# Designing a nanobody against a Mucilaginibacter thioredoxin

A loop glycine, its backbone unshielded by any side chain, marks this site on a thiol-disulfide isomerase/thioredoxin from Mucilaginibacter. All structures and binding effects here, however plausible, are computed rather than measured.

Target: MKKTILILCLITLVGVATKAQSTSINSFIADDQGILINSIAPDIVLPGINGYDIDANKSNYKYLLVNFWASWDRASRKQNPYFIKALDKFQSQGFGIMSVSVDSNVDFWQQAIKEDGTSGFLHLIDRDGLKSVYLKEFKVDFIPANFLIDNTGKVIAKNLRKNELYKLLATLLPDH

Starting nanobody: EVQLVESGGGLVQAGGSLRLSCVASGIKISRHYMAWYRQPPGNERDWVATIASGFTEYADSVKGRFTVSRDNAKNTLYLQMNSLEPEDTATYYCWDFQSDIWGQGTLVTVSS

Co-folded model of the target and the binder:
């Protein structure tokens, strides 16, 4: 009865259910770190693989995933197969991935790119590591962290895990 | 054996166009991070253009004139060079990040 009442209270009240559903959705999110949904993402200018600075705010993506990771962080590397799957499906429709590493060692960074098969991503490195100004500007408390950004620079989703990115992109870029 | 082979170089007058090709064998280059470099006579190798999955980037000296592209079915990287200038005279190389393999180069000479 008490458990059933709690479930029914969350489901059956439209006004309260909307608020309770929002609260329940938030309670299932593993983390809510990072800048707020609907805010404008900070610009990033960092060296790419060739050592030249890349200004990511010049890109022509419909949607851009900004991904903060490091070669030494197993959790962030485990996301790469899911990001590759999404890129394979949606890149022709204007989806791109910008991976910002907080590695201090360029060789470990580049070796991880080769090992993970992510050489097709826009790879940037911030050798300031965990002191990166971009971690601070994006309000990232820990890696991995990611932000899905639309073509106006607005954050439309964050901290997508596993197939969540693919599923969201499927709704945003249906069958084109 | 992994190889990259450039072609399409030659002599062209200023203002002209060339298209360079880089045919890969022994690897599949789809979605690879790849780049064009050039080495002017008597000078060091300079970065020209990069292509990866979802982006391209160009050196300031070639922006608006050069276009890098890829045909995955032909396993071939291209560099379309328009509005060529004498300063574009160089040996042009393609490079694949994944394999760390360079082509042997193709000479482009832009006259007066």
């Amino acid at each position: 009865m008490k458990k059933t009442i709690l479930i029914l209270c969350l489901i059956t009240l439209v006004g309260v259910a909307t608020k309770a559903q929002s609260t329940s959705i938030n309670s299932f999110i593993a983390d809510d770190q990072g800048i707020l949904i609907n805010s404008i993402a900070p610009d990033i200018v960092l060296p790419g693989i060739n050592g030249y600075d890349i200004d990511a705010n010049k890109s022509n993506y419909k949607y851009l995933l900004v991904n903060f990771w490091a070669s030494w962080d197993r959790a962030s590397r485990k996301q790469n197969p899911y990001f590759i799957k999404a890129l394979d499906k949606f890149q022709s429709q204007g989806f791109g991935i910008m991976s910002v590493s907080v590695d201090s060692n360029v060789d470990f960074w580049q070796q991880a790119i080769k090992e993970d098969g992510t050489s097709g991503f826009l790879h940037l490195i911030d050798r300031d590591g965990l002191k990166s100004v971009y971690l601070k500007e994006f309000k990232v408390d820990f890696i991995p962290a990611n932000f899905l950004i639309d073509n106006t620079g607005k954050v439309i989703a964050k901290n997508l895990r596993k197939n969540e990115l693919y599923k969201l992109l499927a709704t945003l870029l249906p069958d084109h | 054996e992994v190889q990259l082979v450039e072609s399409g170089g030659g002599l062209v007058q200023a203002g002209g166009s060339l298209r360079l090709s880089c045919v890969a064998s022994g690897i599949k280059i789809s979605r690879h991070y790849m780049a064009w470099y050039r080495q002017p006579p008597g000078n060091e190798r300079d970065w020209v253009a990069t292509i990866a999955s979802g982006f391209t980037e160009y050196a300031d000296s070639v922006k608006g004139r050069f276009t890098v592209s890829r045909d995955n079915a032909k396993n071939t990287l291209y560099l379309q060079m328009n509005s060529l200038e004498p300063e574009d005279t160089a040996t042009y190389y393609c490079w694949d990040f994944q394999s760390d393999i360079w082509g042997q180069g193709t000479l482009v000479t832009v006259s007066s």

Numbering is sequential along each chain, not by antibody convention. The glycine is the target's Gly120. Substitutions are in the binder, and each mutant is built from and compared with the current lead, initially the starting nanobody.

## F97R

How does F97R alter the interaction with the target?

Prediction: It is diminished. In CDR3, Phe97 rests against the target's Ile49, Gln110, Ile113 and Lys114. The arginine mutant cannot be placed reliably, perhaps because a positive charge suits neither the isoleucines nor the lysine.

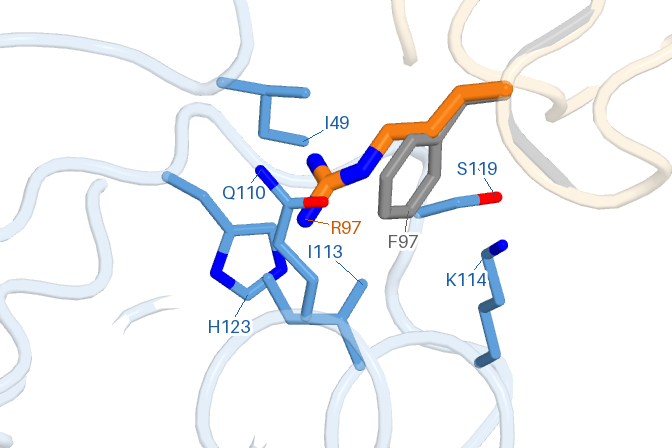
F97R overlaid on the lead's pose near Ile49, Ile113 and Lys114, with the old side chain gray, the new orange and target residues blue. Only one of the repeated predictions is pictured each time, with dashes for its possible hydrogen bonds; a bond that most other predictions lack is treated as absent in the text.

## A52V/F97M

Would you expect A52V/F97M to destabilise the complex?

Prediction: Yes, it likely does. Ala52 in CDR2 originally touches the target's Gly120. Both replacements are nonpolar, but flexible methionine may substitute poorly for a flat ring. The binding geometry becomes uncertain, and neither substitution can be blamed alone.

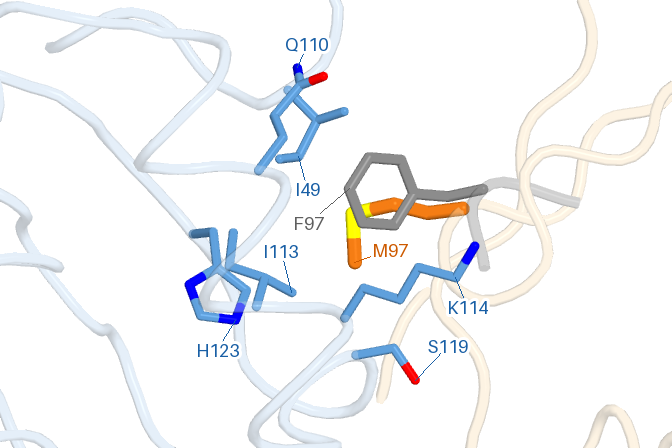
F97M beside the target's Ile49, Ile113 and Lys114.

## R31A/A52V

Were the binder to carry R31A/A52V, how would it fare?

Prediction: Likely better, making this the current lead. In CDR1, alanine gives up Arg31's salt bridge to the target's Asp88 but keeps the backbone hydrogen bond to Gly120. Val52 still touches that glycine and may fill the space better, though the credit cannot be divided.

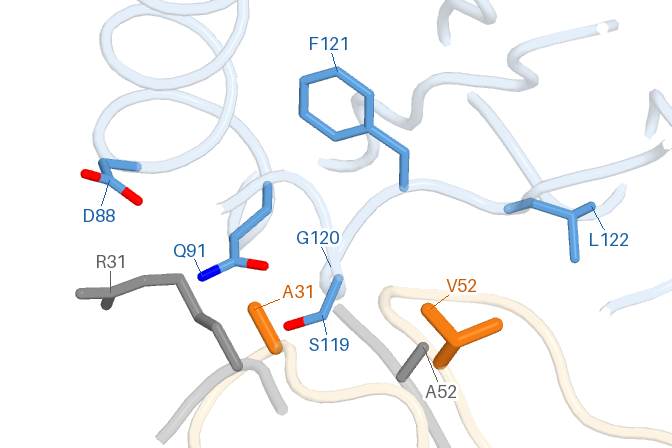
R31A/A52V with the target's Asp88 and Gly120.

## A31R/F97D

What does A31R/F97D do to the interaction?

Prediction: It is greatly diminished. No dependable binding geometry emerges. The starting design accommodates Arg31, so suspicion falls on aspartate, short and charged, facing the target's Ile49 and Ile113.

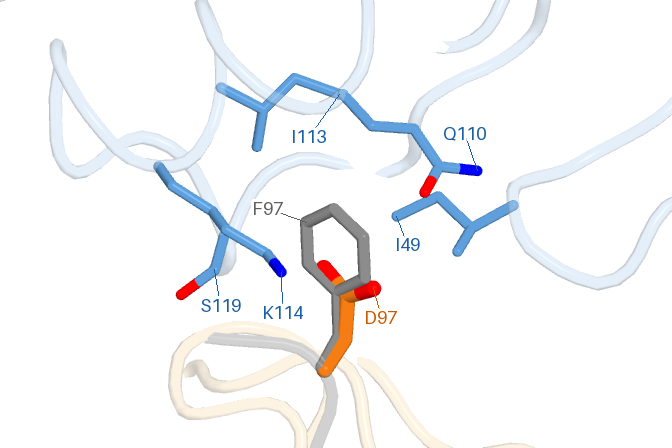
F97D overlaid on the lead's pose near Ile49, Ile113 and Lys114.

## F55R/F97M

Should F55R/F97M destabilise the complex?

Prediction: Yes, probably severely. Phe55 in CDR2 lies against the target's Ile54, Ala56 and Leu122, an unpromising setting for a charge. Both phenylalanines go at once and the mutant's placement is unresolved, so their separate costs are unknown.

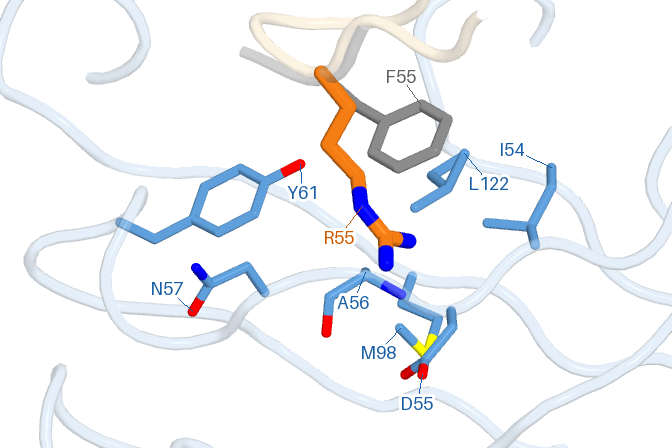
F55R overlaid on the lead's pose near Ile54, Ala56 and Leu122.

## S53Q

How would a binder carrying S53Q compare?

Prediction: Likely far better, and it becomes the current lead. Ser53 in CDR2 only grazes the target. Glutamine reaches the target's Gly96, Ile97 and Phe121 and hydrogen-bonds to the Ile97 backbone, while the binder's Ser30 gains a backbone hydrogen bond with the target's Gln91. Extra length with a polar tip seems to suit this spot.

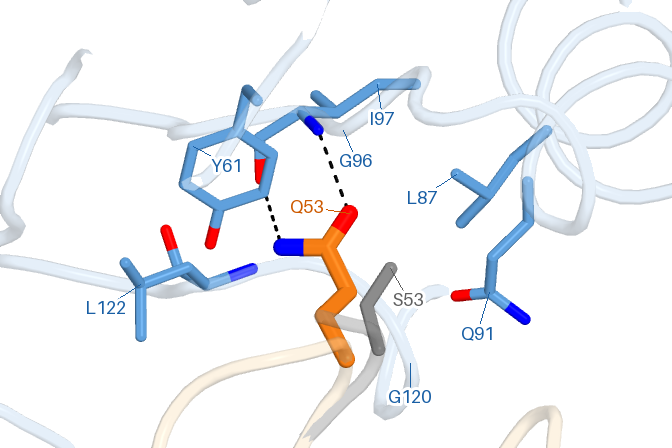
S53Q with the target's Gln91, Gly96 and Ile97.

## E57Q

How does E57Q alter the interaction?

Prediction: It is enhanced, and the current lead now includes Gln57. Glu57 in CDR2 has no lasting partner, whereas glutamine hydrogen-bonds to the target's Asn50 and the Asp53 backbone. The amide can donate hydrogen bonds, which a carboxylate cannot, and may also relieve repulsion from Asp53.

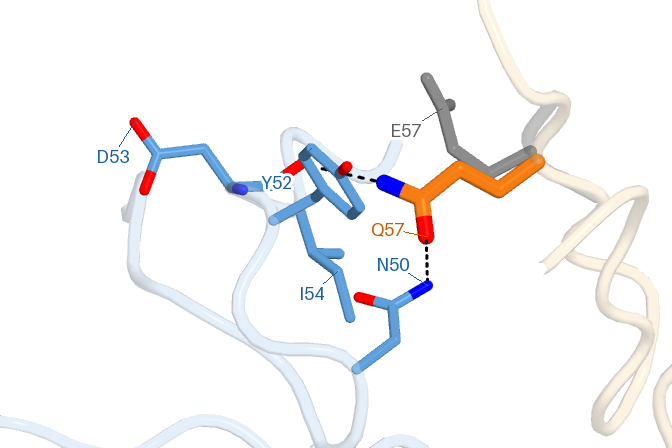
E57Q with the target's Asn50 and Asp53.

## Y33R

Would you expect Y33R to destabilise the complex?

Prediction: Yes, likely by a wide margin. Tyr33 in CDR1 lies against the target's Ile49 and Ser119 and forms a backbone hydrogen bond with the latter. Arginine touches both but loses that bond, and probably covers Ile49 less well than a ring.

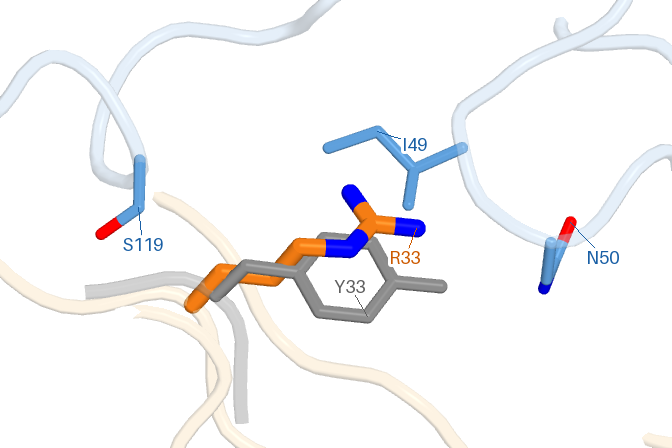
Y33R with the target's Ile49 and Ser119.

## V52I

Were the binder to carry V52I, how would it fare?

Prediction: Likely worse. Isoleucine reaches beyond the target's Gly120 to Phe121 and Leu122, and the binder's Gln53 and Gln98 gain hydrogen bonds. However, Tyr33 no longer nestles against the target's Ser119, nor Gln53 against Ile97. The extra bulk may displace well-seated neighbours.

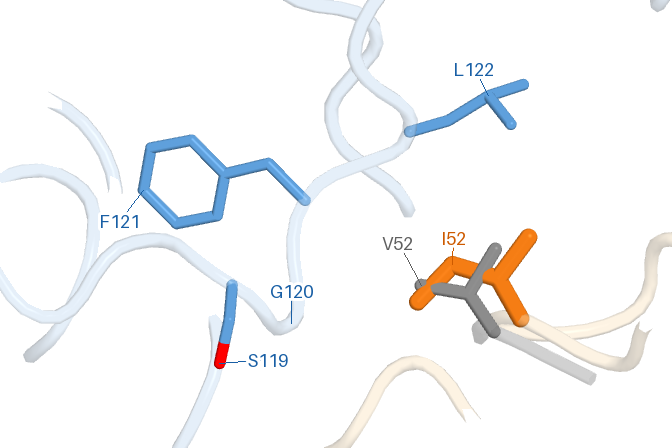
V52I with the target's Gly120, Phe121 and Leu122.

## Q53Y/F97Y

What effect does Q53Y/F97Y have on the interaction?

Prediction: It is sharply diminished. Tyr53 trades glutamine's hold on the target's Ile97 for hydrogen bonds with Tyr61 and Gln91. Tyr97 hydrogen-bonds to the target's Gln110 but leaves Ile113, and the binder's Tyr33 loses its grip on Ser119. The new bonds apparently fail to compensate, though either substitution could be responsible.

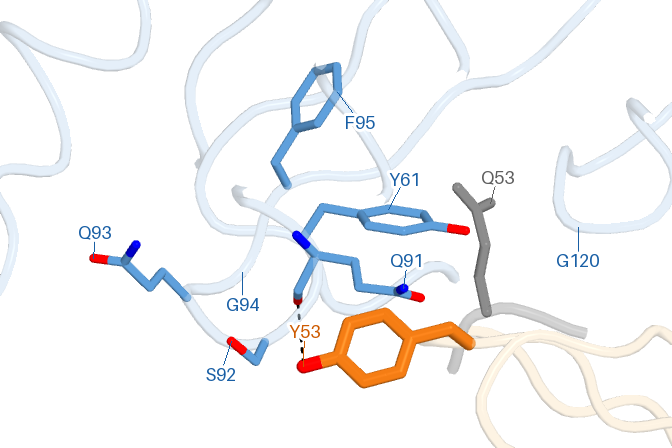
Q53Y with the target's Tyr61 and Gln91.

## Y33I/F97H

Is Y33I/F97H likely to destabilise the complex?

Prediction: Yes, markedly. Both original rings contact the target's Ile49. Isoleucine lacks tyrosine's reach and histidine is more polar than phenylalanine, so that surface may be poorly covered. With the mutant's placement in doubt, this remains an inference.

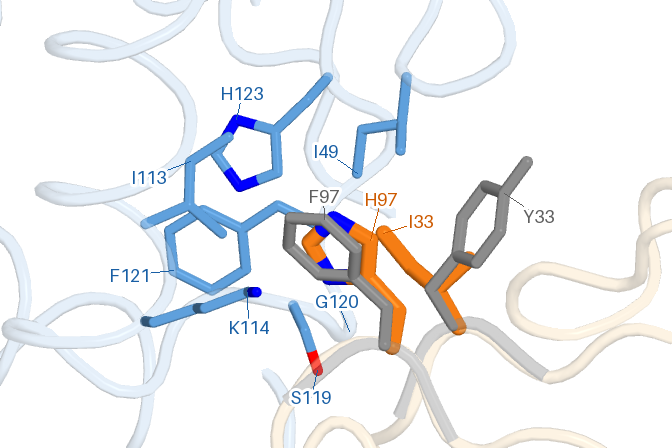
Y33I/F97H overlaid on the lead's pose near Ile49, Ile113 and Ser119.

## F55W/F97Q

How would a binder with F55W/F97Q fare?

Prediction: Likely far worse. Trp55 keeps the target's Ile54 and Leu122 and adds Ala56. Gln97 hydrogen-bonds to the target's Ser119 but abandons all of phenylalanine's contacts, while the binder's Tyr33 and Gln98 also lose packing. Position 97 is the likelier cause, though it is not isolated.

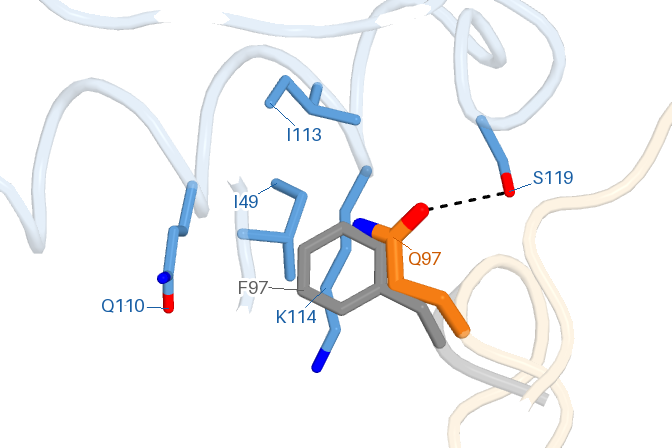
F97Q with the target's Ile49, Ile113 and Ser119.

## Y33V

How does Y33V change the interaction?

Prediction: It is greatly diminished. Valine keeps the backbone hydrogen bond to the target's Ser119 but loses side-chain contact with it and Ile49, despite the binder's Gln98 now engaging Ser119. Together with Y33R, this suggests that neither the bond nor the contact suffices alone.

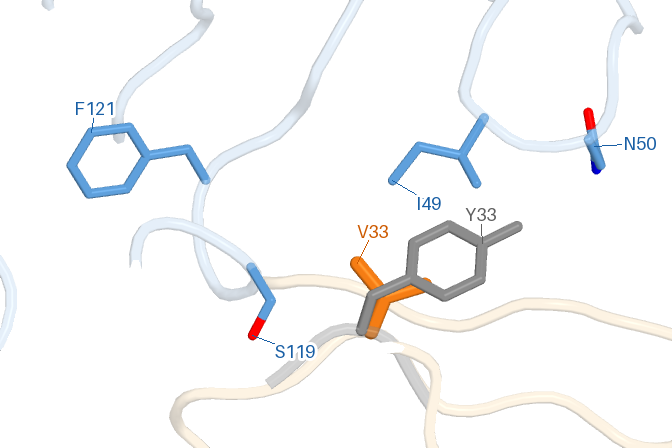
Y33V with the target's Ile49 and Ser119.

## A31R/Q57E

Would you expect A31R/Q57E to destabilise the complex?

Prediction: Yes, it likely does. Arg31 regains its salt bridge to the target's Asp88, while Glu57 forfeits the hydrogen bonds to Asn50 and Asp53. The bridge does not appear to offset that loss, and arginine's own effect remains unclear.

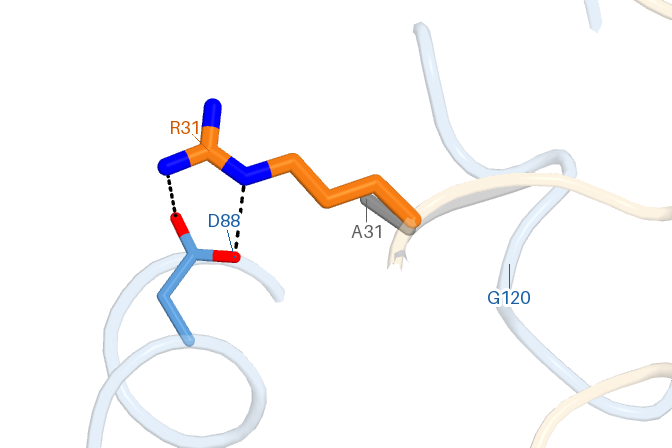
A31R with the target's Asp88 and Gly120.

## Q57Y/F97E

Were the binder to carry Q57Y/F97E, how would it compare?

Prediction: Likely far worse. Tyrosine removes the amide that bonds to the target's Asn50 and Asp53, and glutamate brings charge toward Ile49 and Ile113. Either could hurt, and the modelled complex is too uncertain to tell them apart.

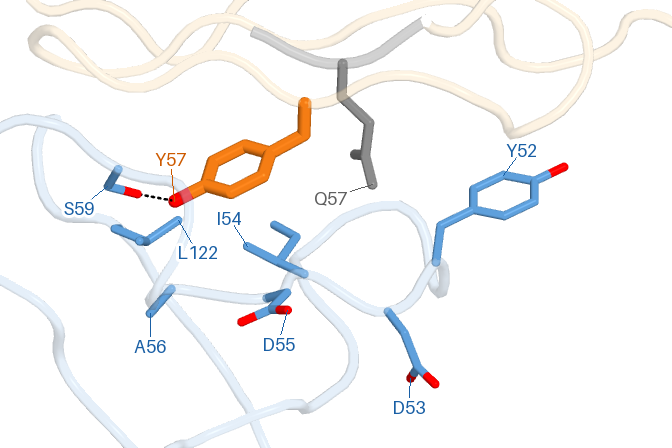
Q57Y overlaid on the lead's pose near Tyr52, Asp53 and Ile54.

## The resulting design

The best design carries R31A/A52V/S53Q/E57Q and is predicted to bind far better than the start, with a confidently modelled interface.

Sequence: EVQLVESGGGLVQAGGSLRLSCVASGIKISAHYMAWYRQPPGNERDWVATIVQGFTQYADSVKGRFTVSRDNAKNTLYLQMNSLEPEDTATYYCWDFQSDIWGQGTLVTVSS

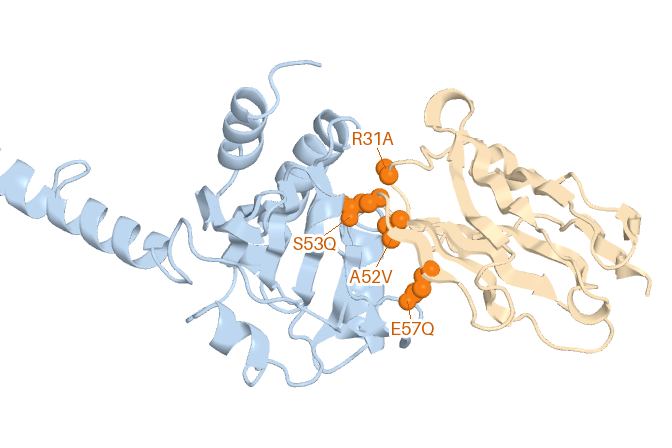
The final complex, with the target pale blue, the binder pale orange and side chains differing from the start as orange spheres.

## What this target wants

The predictions favor keeping the binder's aromatic residues: Phe97 against the target's Ile49 and Ile113, and Tyr33 against Ile49 and Ser119. Phe55 against Ile54 and Leu122 also looks worth keeping, though it is never changed alone. Trp47, against the target's Tyr52, is untested.

They favor glutamine at binder positions 53 and 57, where neutral amides reach the backbone of the target's Ile97 and Asp53. Beside Gly120, they favor Ala31 with Val52. The target's Asp88 need not pair with Arg31, and in the final model it pairs with the binder's Lys28.

They argue against charge at binder positions 33, 57 and 97, a small side chain at 33, bulk beyond valine at 52, and trading nonpolar contact for new hydrogen bonds.